The binder, an antibody Fv, covers a surface of helix, loop and strand on the inner membrane protein YjjP from Gammaproteobacteria, possibly represented here by a single domain.

Target sequence: MMMEQAYQRGVTRACVQTALLLLQHGAESTVVVQMAQRLGIALGVESVECALTANAVVITTLSNQHCITTVRKIPIKASICKW

Starting design: VH: EVQLVQSGAEVKKPGASVKVSCKASGYTFTLYWMYWVRQAPGQGLEWIGEINPQYGNGNFNEKFKSRATLTVDTSTSTAYLELSSLRSEDTAVYYCARMHRYSYWGQGTLVTVSS VL: DIQMTQSPSSLSASVGDRVTITCKASQNILGALAWFQQKPGKAPKGLIYSASRLASGVPSRFSGSGSGTDFTLTISSLQPEDFATYYCQQSLGLPITFGQGTKVEIK

The predicted pose of the binder on its target:
């Protein structure tokens, strides 16, 4: 159980990191969501939910009836109002 | 129990369309992606595409992009594959599947395209 | 497209033999590899997902290993019901692609 959850947590983090990289490279939000979902499923989780907000990426993976959620802030390259 | 039950065999002429249904039961239909795979007689497996029933989005094999449509009806928990402009090389058994840890496959639908 | 090449294309073995099937990807697919068993007239059945993880209800004589580009399916002690064709599948890149299959015949 702990080994399976640790693996699932690693996959969830990889999905979030991939989503952040795609956003930083200007990918469209639909591409970001699809790629994060495909990555998680390819690595063996049963489903992936990905939500993009103005300032955060939220990813939840489902595997073996267990959900793991990771949230990361989208880095801000400049001040809010282009200060 | 999880079941994927597909529509029956079809015989079509070249240029026609076919629509295969896959009715799911025993699980929350919207939580899991649905995959479509085909197998020509005596041949290996070929991925057609995939669809997320929650949002209706998915991906297609470029080979089929202009001819294949994947849809879902969440009210009936049914996925659909429609393939248009049929050719003789489209003769195959078509499967719907929910994969990974739990491998659930439909029974297959034979589509025969002949003049 | 990521090409998946299986070896051998077919093999014959006796009950109790250790059987090894390999699958090579044309580029790095990490661990996004699955193995399927298919008997004549039946839908495929999932054996292994994520390169090495056993699918639910699959006998423990089946195991998978590998990462990156080189993967192996092993049947530790072949049983009569293991007569089938075996396929590997990568799911990291689009399109999802399968190996050409390996037919295992029981002597």

All structures and binding outcomes here are computed rather than measured. H: and L: mark the binder's heavy and light chains, each numbered sequentially; unprefixed residues are the target's. Each candidate is compared with the parent sequence, the best design so far.

## Candidate 1

Does mutating H:tyrosine 55 to aspartate, H:arginine 101 to tyrosine and H:tyrosine 102 to arginine improve recognition of the target?

Result: No, predicted recognition worsens. No reliable binding position emerges. The mutations remove H:Tyr55's hydrogen bond to Glu49 and H:Arg101's salt bridge with Glu4, but their effects cannot be separated.

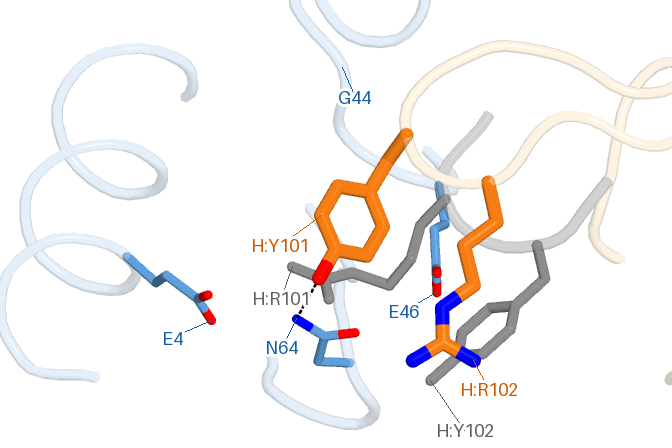
H:Arg101 to tyrosine and H:Tyr102 to arginine near Glu4, Gly44, Glu46 and Asn64, with old side chains gray, new ones orange and target residues blue. In every panel, a dashed line is a polar contact in that particular model; the description keeps to bonds found in a majority of the models.

## Candidate 2

Is binding better or worse after mutating H:leucine 31 to threonine and L:alanine 32 to valine?

Result: Far better, by prediction. H:Thr31 grazes Glu46 and Leu62 as well as Ser47. L:Val32 trades alanine's close fit against Ala42 for light contact with Leu39, Ala42 and Leu43, a patch that plausibly suits its hydrophobic branches. H:Arg101 shifts to Met1 and Met3, and both salt bridges to Glu4 disappear. Both mutations carry forward.

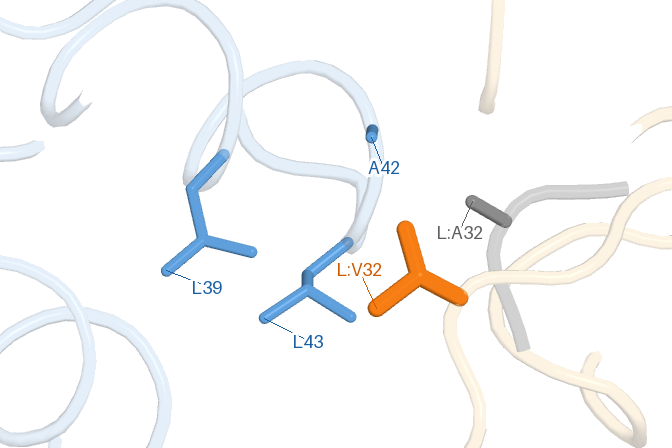
L:Ala32 to valine beside Leu39, Ala42 and Leu43.

## Candidate 3

With H:tyrosine 32 to phenylalanine and H:glutamate 50 to arginine, does the binder hold on as well as before?

Result: No, its predicted hold is far weaker. Its placement becomes uncertain. Phenylalanine lacks the hydroxyl for bonding to Glu46, and H:Arg50 probably repels Arg38, which the glutamate lay against.

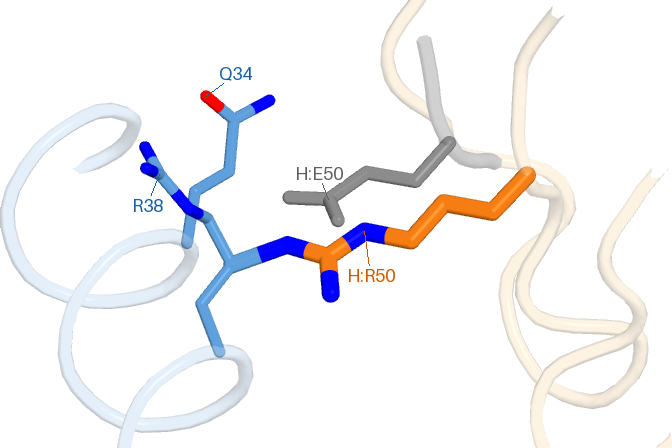
H:Glu50 to arginine near Gln34 and Arg38.

## Candidate 4

Does mutating H:threonine 31 to proline and H:arginine 101 to isoleucine improve complementarity?

Result: No, modelled binding worsens. H:Pro31 remains peripheral. In CDR-H3, arginine hydrogen-bonds to Ser63, Asn64 and the Met1 backbone, whereas isoleucine only brushes Gly44, suggesting that length and polarity matter here.

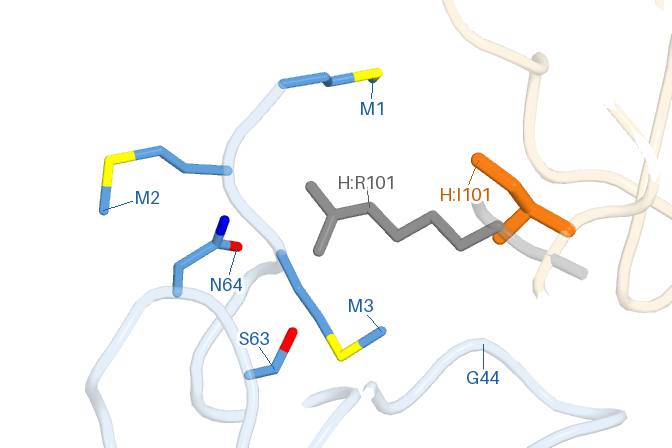
H:Arg101 to isoleucine near Met1, Met3, Gly44, Ser63 and Asn64.

## Candidate 5

How does a candidate with L:tyrosine 49 to glutamine and L:leucine 94 to tyrosine bind?

Result: Far more weakly than the parent sequence, by prediction. No dependable complex forms. Glutamine gives up the framework ring covering Leu43 and Gly44, while tyrosine may crowd Arg38, where leucine rested.

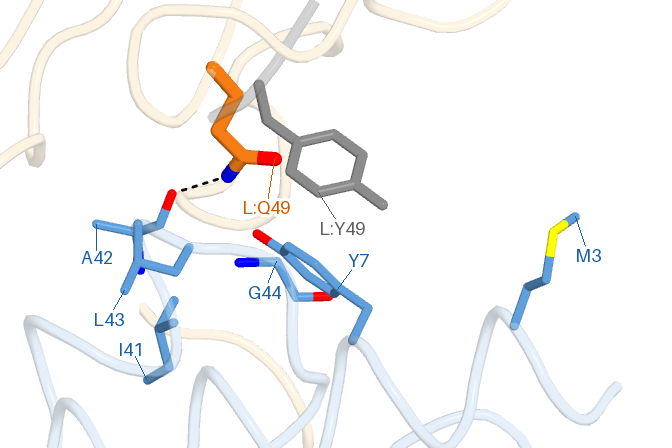
L:Tyr49 to glutamine near Tyr7, Leu43 and Gly44.

## Candidate 6

Does recognition improve with H:tyrosine 55 to threonine, H:asparagine 57 to glutamine and L:valine 32 to glycine?

Result: No, computed recognition worsens. H:Gln57 settles against Gln34, but the Glu49 hydrogen bond goes, and L:Gly32, lacking a side chain, keeps only slight contact with Leu43. H:Trp33 also loosens from Gln37 and Ile41, so lost packing may contribute.

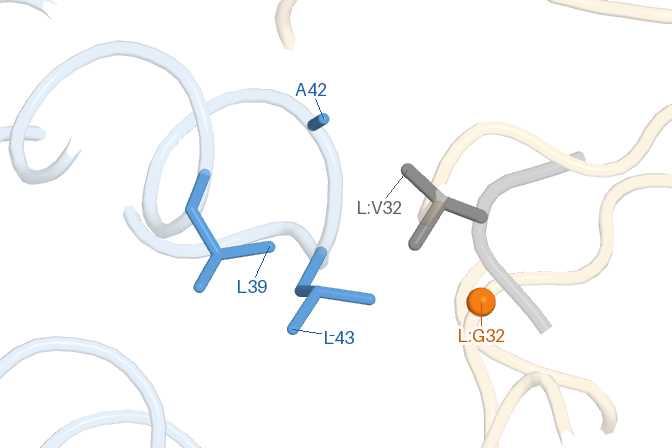
L:Val32 to glycine beside Leu39, Ala42 and Leu43.

## Candidate 7

Do H:threonine 31 to aspartate, L:arginine 53 to histidine and L:serine 91 to histidine strengthen or weaken binding?

Result: They weaken it greatly, the prediction says. The binder finds no clear position. Aspartate brings negative charge near Glu46, L:Arg53's contact with Tyr7 is disturbed, and histidine may be too bulky where L:Ser91's backbone bonds to Arg38.

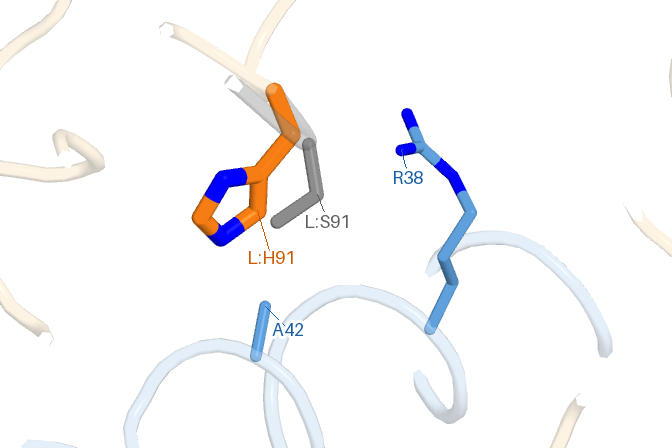
L:Ser91 to histidine near Arg38 and Ala42.

## Candidate 8

Is the hold maintained with H:histidine 100 to leucine, L:glycine 93 to aspartate and L:leucine 94 to tryptophan?

Result: No, it is expected to be far weaker. The docking is unreliable. The histidine ring against Ala42 is gone, and two larger CDR-L3 side chains may crowd Arg38 despite aspartate's complementary charge.

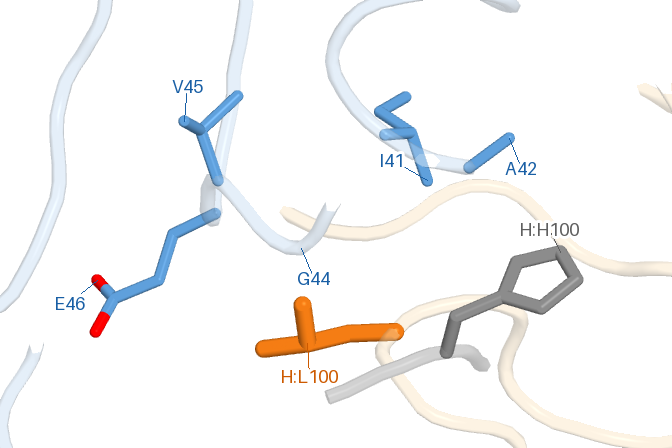
H:His100 to leucine near Ile41, Ala42, Gly44 and Glu46.

## Candidate 9

Is the fit improved by H:tyrosine 32 to arginine and H:glycine 58 to phenylalanine?

Result: No, predicted binding is about unchanged. Arginine replaces a hydrogen bond to Glu46 with a salt bridge, apparently a fair exchange, while H:Phe58, like glycine, only skims Gln34. The parent sequence stays.

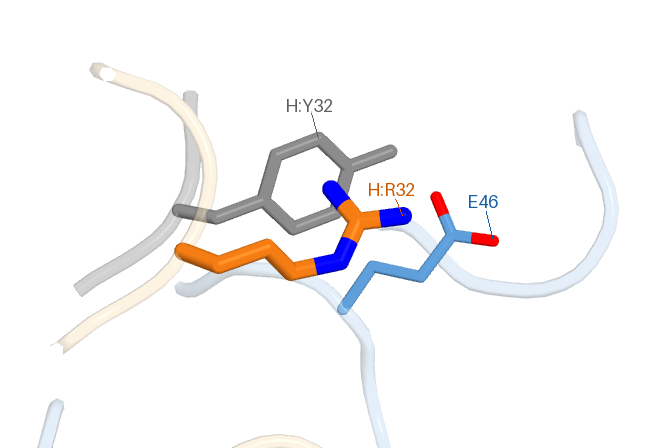
H:Tyr32 to arginine beside Glu46.

## Candidate 10

How does binding compare after H:tyrosine 102 to lysine and L:leucine 94 to tryptophan?

Result: It is modelled as far weaker. No trustworthy arrangement appears. H:Tyr102 lay against Glu46 and bonded to Asn64, a fit that flexible lysine may not reproduce. Tryptophan again places bulk beside Arg38.

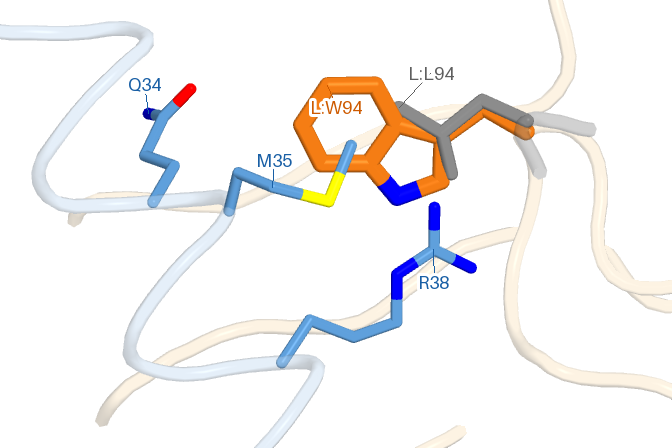
L:Leu94 to tryptophan near Gln34, Met35 and Arg38.

## Candidate 11

Do H:arginine 101 to lysine and H:tyrosine 102 to phenylalanine improve recognition?

Result: No, predicted recognition worsens. Lysine keeps the Gly44 contact but none of arginine's hydrogen bonds, and phenylalanine has no lasting target contact. Preserving charge and ring shape seems insufficient without the original polar groups.

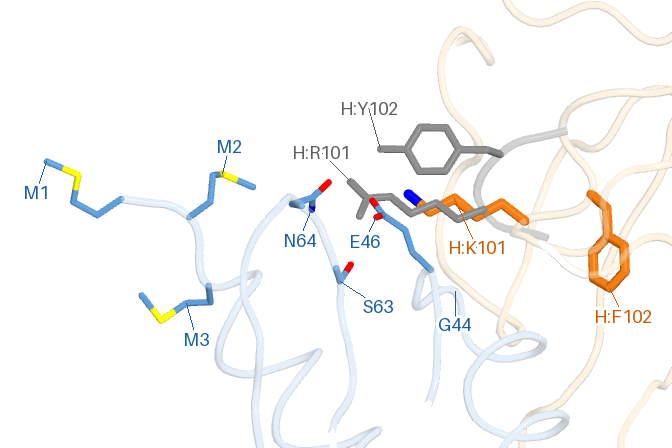
H:Arg101 to lysine and H:Tyr102 to phenylalanine near Met1, Gly44, Glu46, Ser63 and Asn64.

## Candidate 12

Is binding better or worse with H:glutamate 50 to glutamine and L:tyrosine 49 to leucine?

Result: Far worse in the model. The complex is poorly defined. Glutamine removes the negative charge beside Arg38, and leucine probably cannot match a flat ring over Leu43 and Gly44.

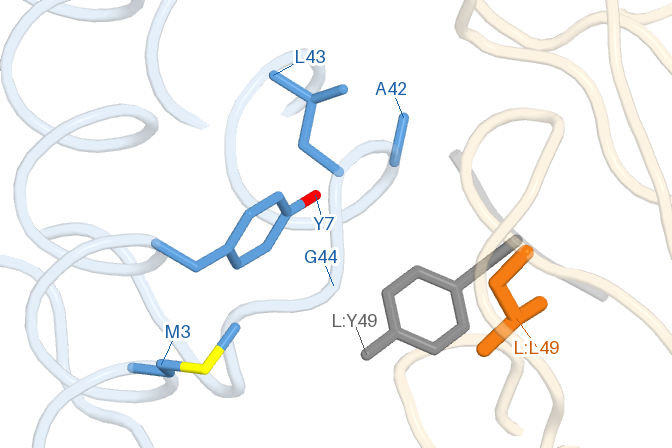
L:Tyr49 to leucine near Tyr7, Leu43 and Gly44.

## Candidate 13

Does the binder hold on as well with H:methionine 99 to leucine and L:leucine 94 to serine?

Result: Yes, about as well, by prediction. H:Leu99 grazes Ile41 as methionine did. Serine loosens the contact with Arg38, and L:Ser91's backbone bond disappears, but new packing on Gln34, Leu39 and Ile41 may compensate. Neither mutation is kept.

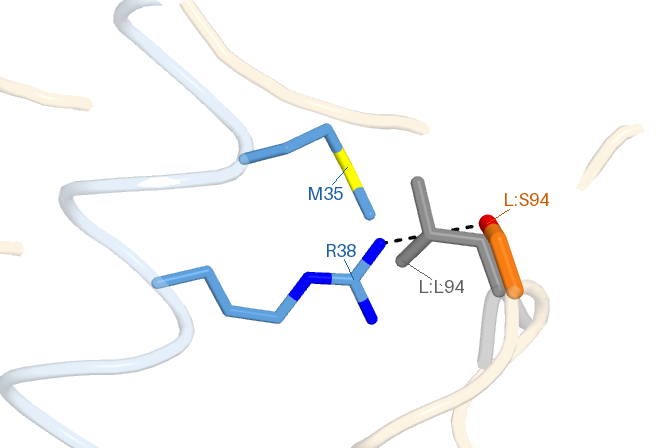
L:Leu94 to serine near Met35 and Arg38.

## Candidate 14

Does complementarity improve with H:threonine 31 to serine, L:arginine 53 to leucine and L:leucine 92 to glutamate?

Result: No, computed binding is far worse. Serine loses a faint touch on Leu62, and H:Arg101 its bond to Asn64. Yet L:Leu53 still meets Tyr7 and L:Glu92's backbone still bonds to Arg38, so the contacts hardly explain the drop.

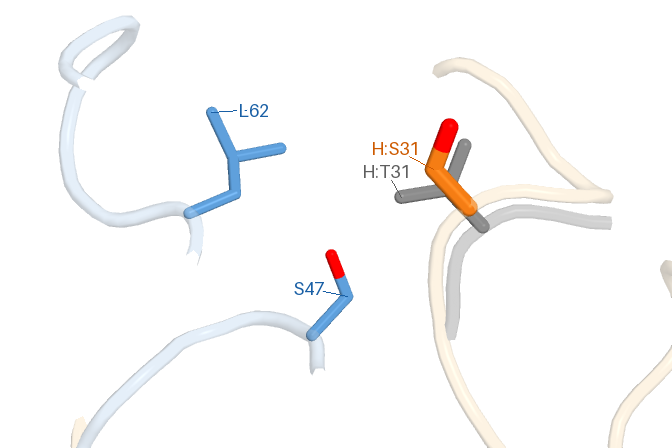
H:Thr31 to serine near Ser47 and Leu62.

## Candidate 15

How does a candidate with H:tyrosine 55 to aspartate, H:glycine 58 to proline and H:tyrosine 102 to aspartate bind?

Result: Far more weakly, according to prediction. Its position is unresolved. The tyrosines' bonds to Glu49 and Asn64 are removed, H:Asp102 may repel Glu46, and proline could distort CDR-H2.

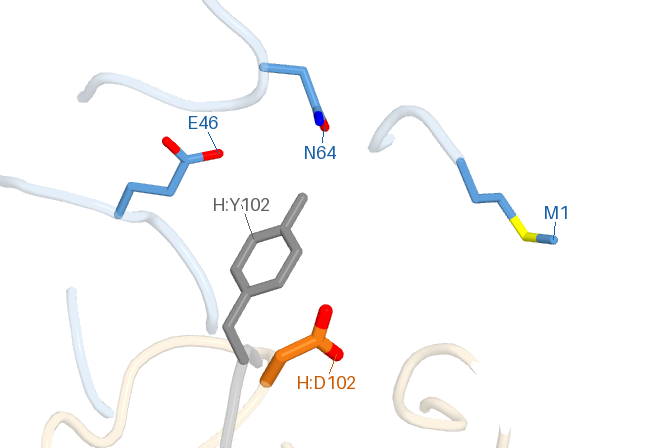
H:Tyr102 to aspartate near Met1, Glu46 and Asn64, with the variant laid onto the parent's pose.

## Candidate 16

Does recognition improve with L:leucine 92 to phenylalanine and L:leucine 94 to asparagine?

Result: Yes, predicted recognition improves. L:Phe92 brushes Met35 and Arg38, giving up its backbone bond. Arg38 instead hydrogen-bonds to L:Asn94 and the L:Gly93 backbone and rests against L:Ile96, while L:Val32 closes on Leu39. This fuller enclosure may explain the gain. Both mutations carry forward.

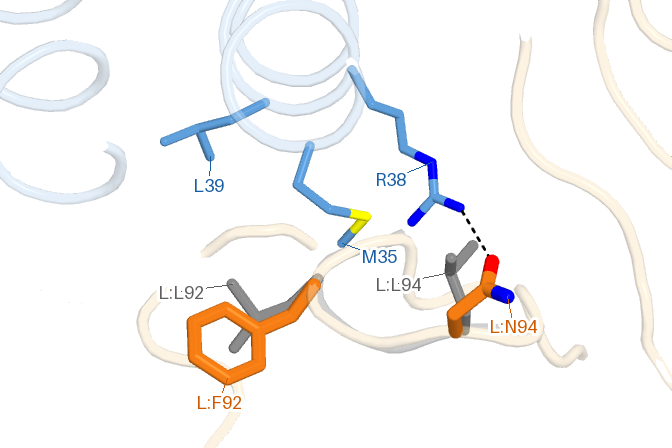
L:Leu92 to phenylalanine and L:Leu94 to asparagine near Met35, Arg38 and Leu39.

## Candidate 17

With L:glycine 31 to threonine and L:asparagine 94 to leucine, does the binder grip the target more or less firmly than the parent sequence does?

Result: Less firmly, as computed. L:Thr31, like glycine, only skims Leu43. Leucine swaps the Arg38 hydrogen bond for packing against Met35 and Arg38, while L:Val32 and L:Ile96 lose their close contacts. Neither mutation can be blamed alone.

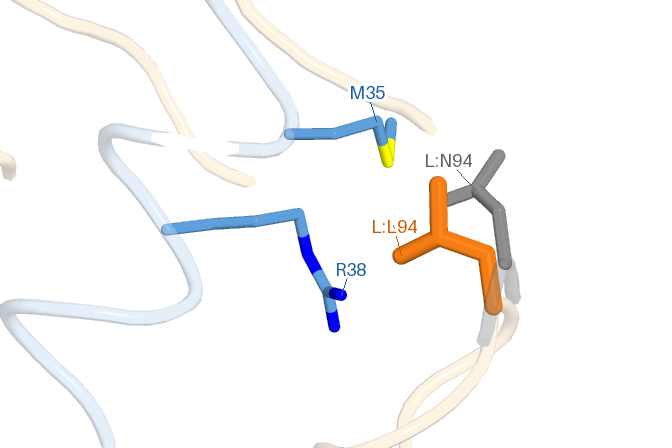
L:Asn94 to leucine near Met35 and Arg38.

## Candidate 18

Does the binder hold on as well with H:tyrosine 55 to aspartate, L:asparagine 94 to leucine and L:isoleucine 96 to proline?

Result: Yes, and it is predicted to hold even better. H:Asp55 loses what had become a faint contact with Glu49. Leucine again lies against Met35 and Arg38, while L:Pro96 eases away from Arg38 and H:Trp33 closes on it. H:Met99 now meets Ile41 firmly. Leucine's opposite outcome in candidate 17 suggests that its surroundings matter. All three mutations carry forward.

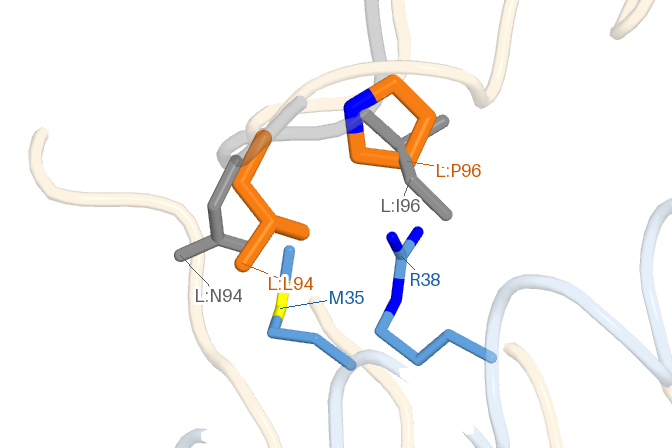
L:Asn94 to leucine and L:Ile96 to proline near Met35 and Arg38.

## What the target wants

Candidate 18 is the best overall, with a confidently modelled interface and far better predicted binding than the start. It carries H:Thr31, H:Asp55, L:Val32, L:Phe92 and L:Pro96, with L:Leu94 restored.

Final design: VH: EVQLVQSGAEVKKPGASVKVSCKASGYTFTTYWMYWVRQAPGQGLEWIGEINPQDGNGNFNEKFKSRATLTVDTSTSTAYLELSSLRSEDTAVYYCARMHRYSYWGQGTLVTVSS VL: DIQMTQSPSSLSASVGDRVTITCKASQNILGVLAWFQQKPGKAPKGLIYSASRLASGVPSRFSGSGSGTDFTLTISSLQPEDFATYYCQQSFGLPPTFGQGTKVEIK

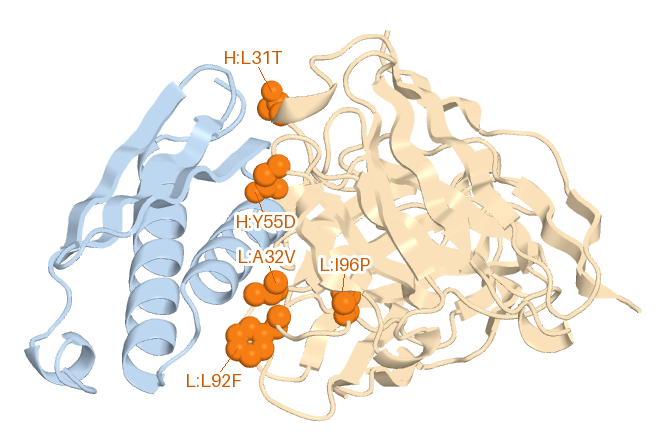
The final complex, with the target pale blue, the binder pale orange and side chains differing from the start as orange spheres.

The predictions favor enclosing Arg38 with an acid, H:Glu50, and nonpolar surfaces from H:Trp33 and L:Leu94, although serine or asparagine can serve at L:94 in some combinations. Ile41 takes hydrophobic contact from H:Trp33 and H:Met99, and Leu43 and Gly44 suit the flat ring of L:Tyr49. H:His100 and H:Arg101 hydrogen-bond to the Gly44 backbone, L:Arg53 pairs with Glu4 and lies against Tyr7, and Glu46 accepts tyrosine or arginine at H:32. The largest gain comes with two small branched residues together, H:Thr31 and L:Val32.

Because the mutations come in groups, the warnings are inferences. The predictions argue against large aromatics at L:94, removing the charge of H:Glu50 or the ring of L:Tyr49, placing acids near Glu46, and replacing H:Arg101 or H:Tyr102, even with close chemical relatives.